Student: The target is a nuclear transport factor 2 family protein from Emcibacter: MTIMTDKNLTETLVALEHRLLEAGATACAATFAELLHDDFVEIGKSGRRFVKSDFPEALSGPAPAVSLSDPELRPVTDTLALLLYTTTVTGRDGHIASQARRSSLWQLTDGRWQMIFHQGTPAGIT

The starting binder is a nanobody: QVQLVESGGGLVQVGGSLRLSCVVSGSIISKADMGWYRQAPGKRREMVADIGGDGSATYAGSVKGRFTISRDNAKKTSYLQMNNVKPEDTGVYYCRLEFFLEYWGQGTQVTVSS

In silico complex, binder last:
């Protein structure tokens, strides 16, 4: 078993976050099924709650221009990690449409990292 | 592809009313959040109103009591009813959809004249 450094784990989880962002744009249900734990819960920026079964295969179209910045890993246990980061959505006009501080809780089960919790909070810019 | 198309903008007199509509193309979304944001020249885009899949709505303090958001899931449409408009309501109004990702319309201009 290879022990991952915090930097390597950060890069791994950030890559998984990017896969989820792209899957939402491409309606890739297989990616959601792979990367979301069955007990997954999200609290949206509106305060509303979503669960895994709420993520249908039915969003198709180009991804929004979303960037992920300032990732910070907080290991909780050998199999549970908190990832904090910022997302910035850029509108079609090239201006920032929204920004949010985000937290994701990732669990390692049978050699696979799966997201069990996600929350986004508006960051006070448009 | 998912596209959001706003309509209903234009010129309105102070104290008047307008109704904005946003139609979502594509298959979706009884559970998505839908909302309206606005941006005045030189200012940041700000939330005006938001409505969840359960019909719960929230409003910016500056529009509460004057604006009403609603949605028709069968038509994949959100509506913003703007009553008793004020000069500070002038700006570009953007439709927003959030379900894991955020989608934005191209905007519709509302101009409040005295």
């Amino acid at each position: 078993m290879t022990i991952m450094t915090d930097k390597n784990l950060t890069e791994t989880l950030v890559a998984l976050e990017h896969r989820l962002l792209e899957a939402g744009a491409t309606a890739c249900a297989a990616t959601f099924a792979e990367l979301l734990h069955d007990d997954f819960v999200e609290i949206g920026k509106s305060g509303r709650r979503f669960v895994k079964s709420d993520f249908p295969e039915a969003l198709s179209g180009p991804a929004p221009a979303v960037s992920l910045s300032d990732p910070e890993l907080r290991p909780v246990t050998d199999t549970l990690a908190l990832l904090l980061y910022t997302t910035t959505v850029t509108g079609r006009d090239g201006h920032i449409a929204s920004q949010a501080r985000r937290s994701s809780l990732w669990q390692l089960t049978d050699g696979r990292w799966q997201m069990i919790f996600h929350q986004g909070t508006p960051a006070g810019i448009t | 592809q998912v596209q959001l198309v706003e309509s209903g903008g234009g010129l309105v007199q102070v104290g008047g009313s307008l109704r904005l509509s946003c139609v979502v193309s594509g298959s979706i979304i009884s559970k998505a959040d839908m909302g309206w944001y606005r941006q005045a020249p030189g200012k940041r885009r700000e939330m005006v109103a938001d409505i969840g899949g359960d019909g719960s709505a929230t409003y910016a303090g500056s529009v509460k009591g004057r604006f009403t958001i609603s949605r028709d899931n069968a038509k994949k449409t959100s509506y913003l009813q703007m009553n008793n408009v004020k000069p500070e309501d002038t700006g570009v109004y953007y439709c927003r959809l959030e379900f894991f990702l955020e989608y934005w319309g191209q905007g519709t201009q509302v101009t409040v004249s005295s």

How does it sit?

Tutor: Every structure and ranking here is a computer prediction, not a measurement. Numbering the nanobody sequentially, its CDR3 residues Phe99, Phe100 and Leu101 cover a hydrophobic target patch including Leu20, Leu21, Phe32 and Phe55. Around them, binder Lys31 forms a salt bridge with target Asp54, binder Asp33 and Asp50 with target Arg48, and binder Glu102 with target Lys45. This design is the reference until another outscores it.

Student: What happens with glycine in place of Lys31 and isoleucine in place of Phe99?

Tutor: The variant scores level with the reference, which stays. CDR1 loses its salt bridge to target Asp54, and Ile99 keeps only target Phe55 of the ring's packing partners. These losses don't explain the tie.

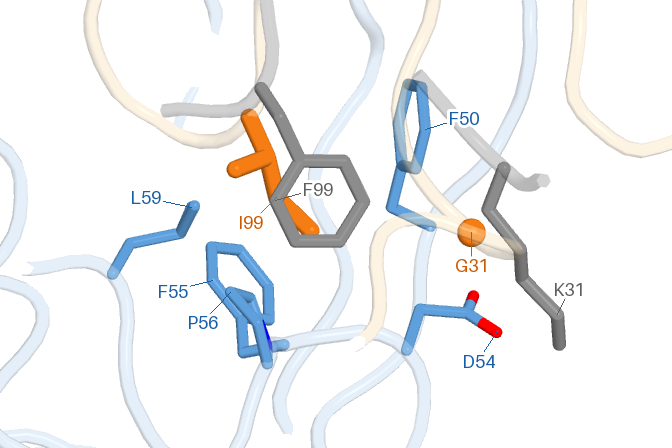
Gly31 and Ile99 near target Asp54 and Phe55, with old side chains gray, new ones orange and target residues blue. These views use one predicted model apiece and draw its polar contacts as dashes; the text follows the consensus of the predictions, so the two can differ.

Student: And tyrosine in place of Asp50, with valine in place of Tyr103?

Tutor: That scores far below the reference, with no reliable placement on the target. Tyr103 only grazed the surface, whereas Asp50 in CDR2 paired with target Arg48. Losing that charge is a plausible cause, though not an isolated one.

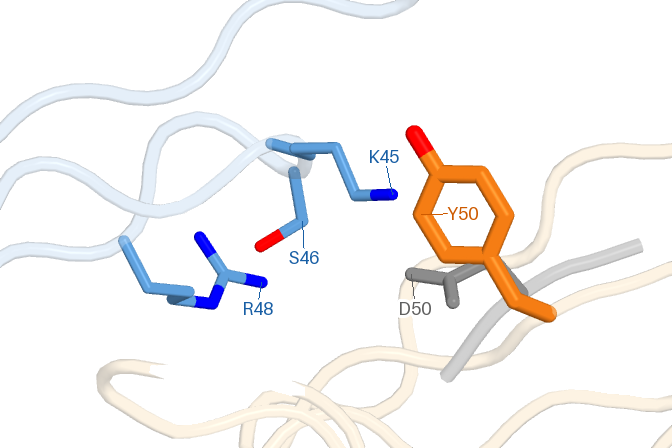
Tyrosine in place of Asp50, beside target Lys45, Ser46 and Arg48.

Student: What about lysine in place of Ser27 and phenylalanine in place of Tyr103?

Tutor: It scores about the same, so neither is kept. CDR1 gives up a hydrogen bond to target Ala58's backbone, while Phe103 settles against target Leu59 and Pro64. Loss and gain may cancel.

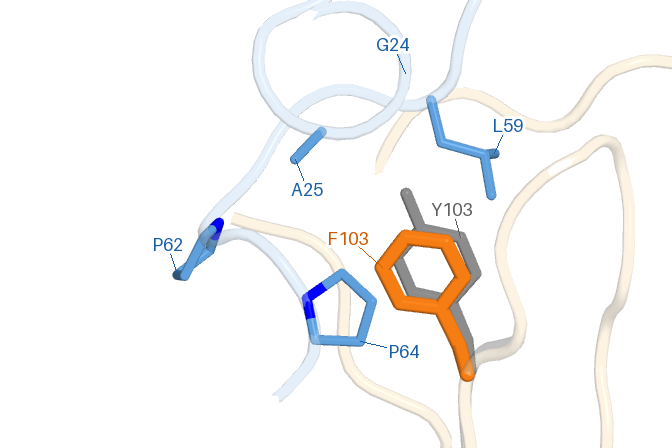
Phenylalanine in place of Tyr103, near target Leu59, Pro62 and Pro64.

Student: Suppose we take isoleucine in place of Phe99 and histidine in place of Phe100?

Tutor: This scores above the reference and replaces it. Ile99 lies against target Phe50, Asp54 and Phe55. Where Phe100 met only hydrophobic side chains, His100 touches target Phe55 and His118 and hydrogen-bonds to target Glu42. A polar ring seems to suit this mixed site, but the pair shares the credit.

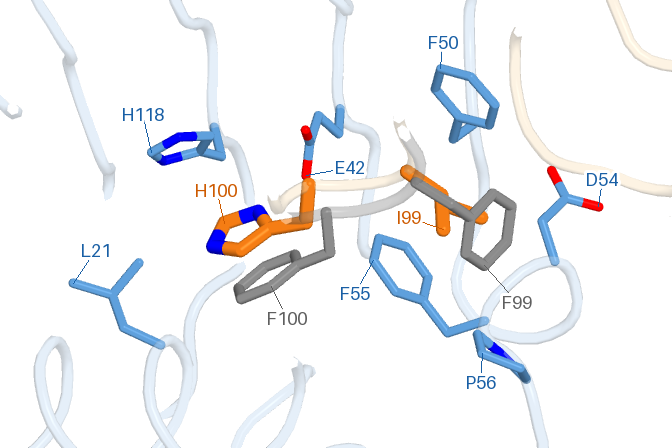
Ile99 and His100 among target Glu42, Phe50, Phe55 and His118.

Student: How about arginine in place of Gly52 and methionine in place of Ile99?

Tutor: The variant falls far below the reference, and its position is too uncertain to read contacts. Gly52 lay near target Arg48, so arginine could bring crowding and repulsion. Methionine might also fit the phenylalanine patch less well.

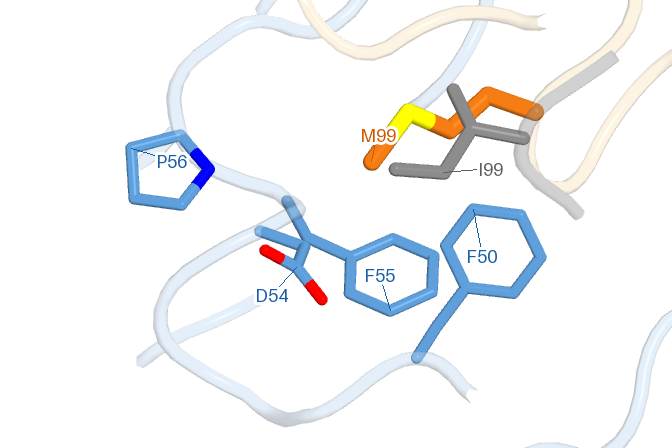
Methionine in place of Ile99, by target Phe50, Asp54 and Phe55.

Student: And tyrosine in place of Ile51, with asparagine in place of Ile99?

Tutor: It scores far below, without a dependable pose. Polar asparagine may be a poor partner for target Phe50 and Phe55. Ile51 in CDR2 hardly reaches the target, but a bulky replacement could disturb the nanobody itself.

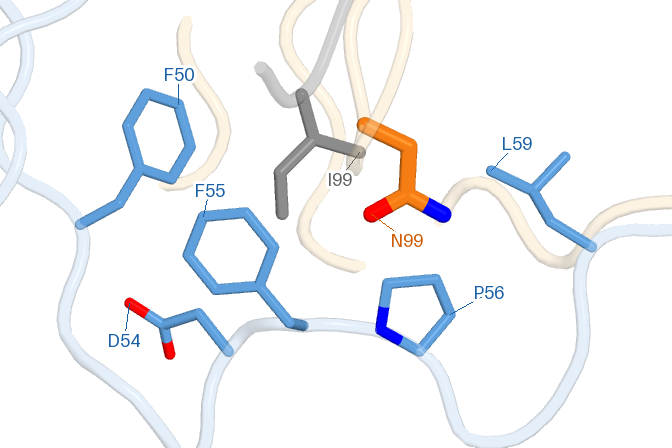
Asn99 overlaid on the earlier design's pose, near target Phe50 and Phe55.

Student: What of glutamate in place of Asp50 and arginine in place of Gly52?

Tutor: This lands far below the reference, with no trustworthy arrangement. Glutamate keeps the charge that paired with target Arg48 but lengthens the reach. Both variants with Arg52 fare badly, casting suspicion on it without separating it from its partners.

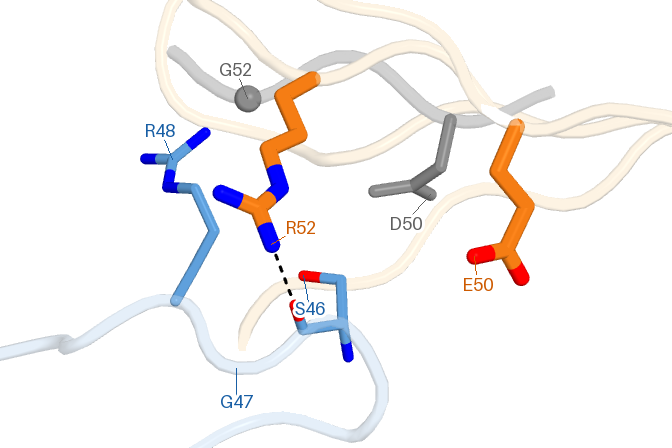
Glu50 and Arg52 beside target Ser46, Gly47 and Arg48.

Student: What does aspartate in place of Leu101 do?

Tutor: It scores above the reference and is carried forward. Aspartate touches target Leu21 just as leucine did, with no new salt bridge, while binder His100 gains contact with target Phe32. The loop may seat better, but the contacts don't clearly explain the gain.

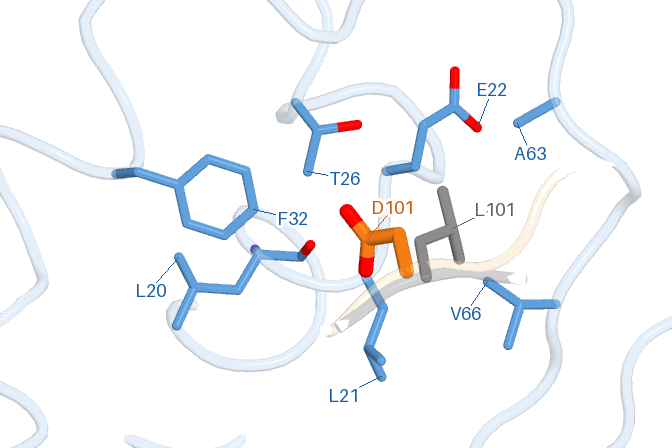
Aspartate in place of Leu101, near target Leu20, Leu21 and Phe32.

Student: And glutamine in place of Ile51, with alanine in place of Glu102?

Tutor: That pair scores far below, and no convincing complex emerges. Alanine cannot supply Glu102's salt bridge to target Lys45 or hydrogen bond to target Ser98. Yet both variants replacing Ile51 do badly, so either substitution could be responsible.

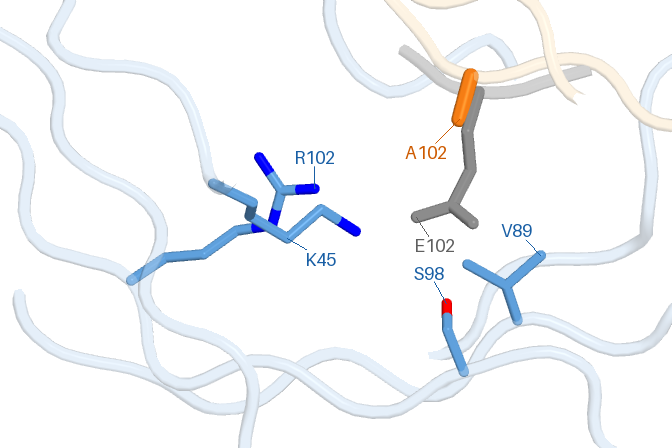
Ala102 overlaid on the earlier design's pose, near target Lys45, Ser98 and Arg102.

Student: How do glutamine in place of His100 and arginine in place of Asp101 fare?

Tutor: Far below the reference. Gln100 retains target Phe32 and Phe55 but loses the hydrogen bonds to target Glu42 and the packing against Met115 and His118. Arg101 adds contacts along the target helix, including a hydrogen bond to Leu20's backbone, which evidently don't rescue the variant.

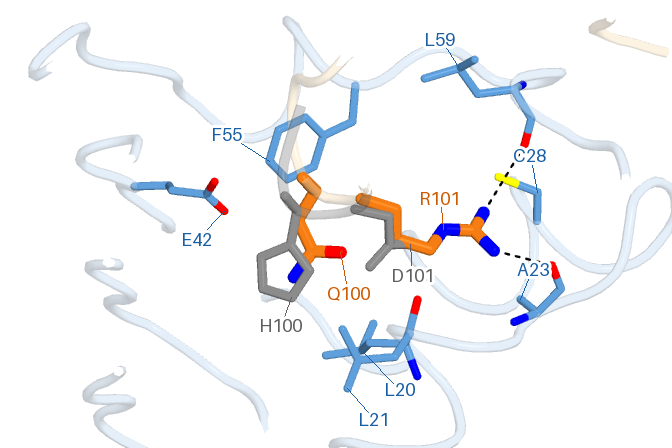
Gln100 and Arg101 near target Leu20, Leu21, Glu42 and Phe55.

Student: What about glycine in place of Lys31 alone?

Tutor: It scores below the reference. The salt bridge to target Asp54 disappears, as does one between binder Glu98 and target Lys45. Lysine's charge probably helps here, though the earlier tie suggests its value depends on the surrounding residues.

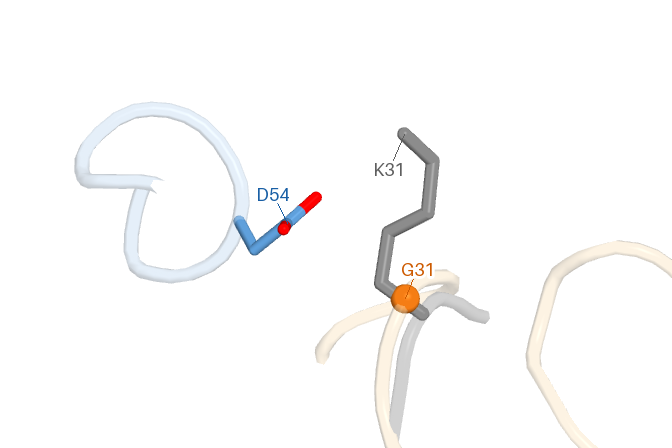
Glycine in place of Lys31, opposite target Asp54.

Student: And phenylalanine in place of His100?

Tutor: The reversion comes in below the reference. Phenylalanine still packs against target Leu20, Phe32 and Phe55, but loses Glu42, Met115 and His118. This isolates histidine's advantage, which likely comes from packing and hydrogen bonding with one ring.

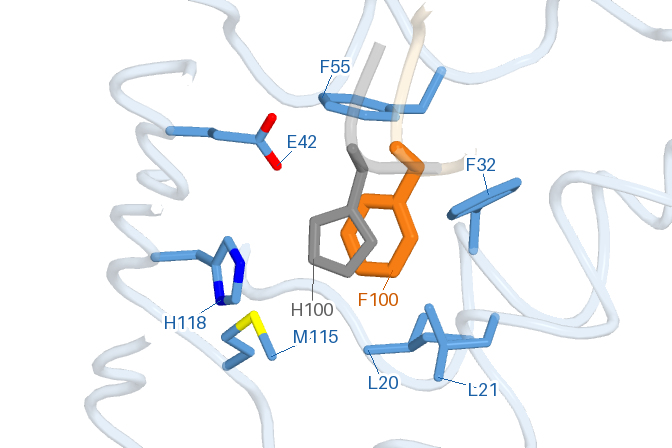
Phenylalanine in place of His100, among target Phe32, Glu42, Phe55 and His118.

Student: What happens with valine in place of Ser27 and tryptophan in place of Ser56?

Tutor: The variant scores far below. Ser27 has no stable contact in the reference, and valine adds one with target Ala58. But Trp56 in CDR2 loses serine's side-chain hydrogen bond to target Arg48, and binder Val2 loses its backbone pairing with target Ser60. Either loss could matter.

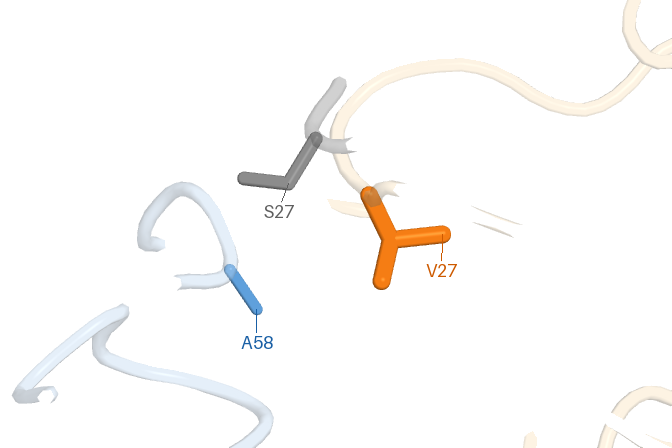
Valine in place of Ser27, next to target Ala58.

Student: And serine in place of Asp33?

Tutor: It scores even with the reference, which stands. This CDR1 position loses its hydrogen bond to target Ser46 and salt bridge to target Arg48. Binder Asp50 gains a backbone hydrogen bond to that arginine, perhaps compensating.

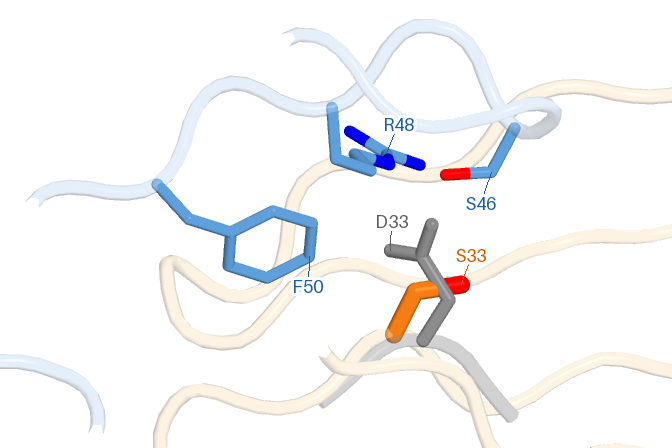
Serine in place of Asp33, near target Ser46, Arg48 and Phe50.

Student: What about glutamine in place of Ser27 and glutamine in place of Arg96?

Tutor: Together they score above the reference and are kept. Gln27 reaches target Ala58's backbone with a hydrogen bond and packs against target Leu59. Position 96 has no lasting contact either way, but removing its positive charge near target Lys45 may help. Binder Glu102 also gains a salt bridge to target Arg102. Neither substitution can claim the gain alone.

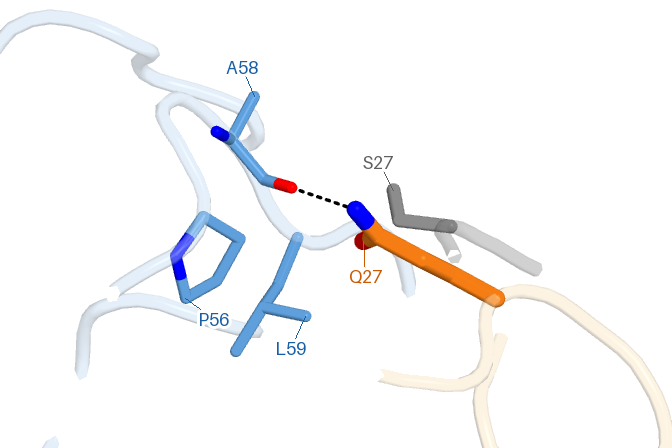
Glutamine in place of Ser27, beside target Pro56, Ala58 and Leu59.

Student: And glycine in place of Lys31, with serine in place of Asp33?

Tutor: That scores below the reference. CDR1 loses its salt bridges to target Asp54 and Arg48, although Ser33 still touches the arginine. Given the single substitutions, losing Lys31 is the likelier cause.

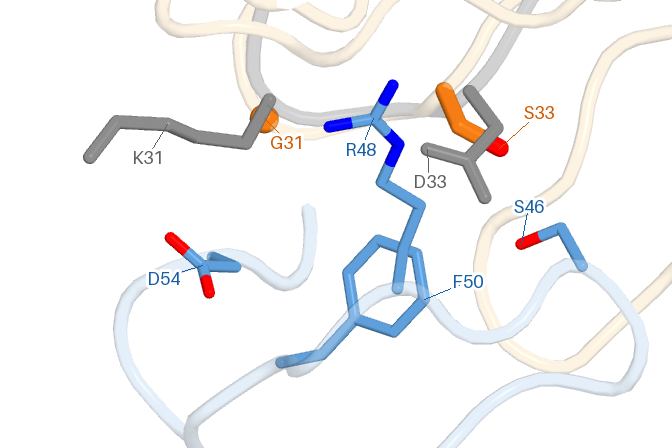
Gly31 and Ser33 facing target Ser46, Arg48, Phe50 and Asp54.

Student: Which design is best overall?

Tutor: The one carrying Gln27, Gln96, Ile99, His100 and Asp101. It scores far above the start, with a confidently predicted interface: QVQLVESGGGLVQVGGSLRLSCVVSGQIISKADMGWYRQAPGKRREMVADIGGDGSATYAGSVKGRFTISRDNAKKTSYLQMNNVKPEDTGVYYCQLEIHDEYWGQGTQVTVSS

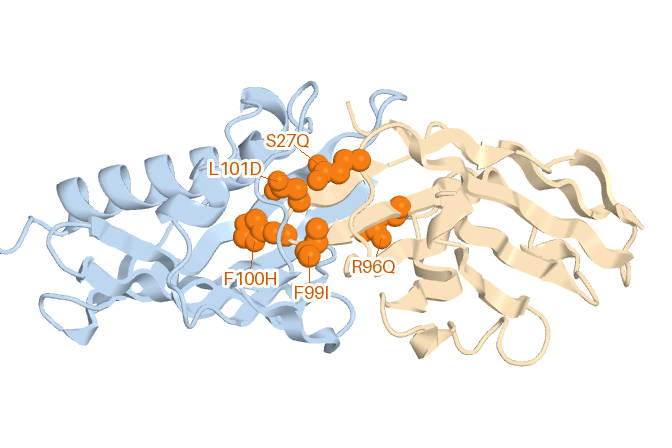
The final complex, with the target pale blue, the binder pale orange and changed side chains as orange spheres.

Student: So what does this target want from a binder?

Tutor: The predictions favor a CDR3 with histidine at 100, packing among the target's hydrophobic residues while bonding to its Glu42, a hydrophobic residue such as isoleucine at 99, and aspartate over leucine at 101. Around that core, they favor binder Lys31 facing target Asp54, and the glutamine pair at 27 and 96.

They also support keeping binder Asp50 and Ser56 against target Arg48, and binder Glu102 against target Lys45, though that evidence comes from paired substitutions. Binder Asp33 looks more dispensable. With the same caution about pairs, they argue against bulky residues at binder positions 50, 52 and 56, replacing Ile51, or putting a polar side chain at 99.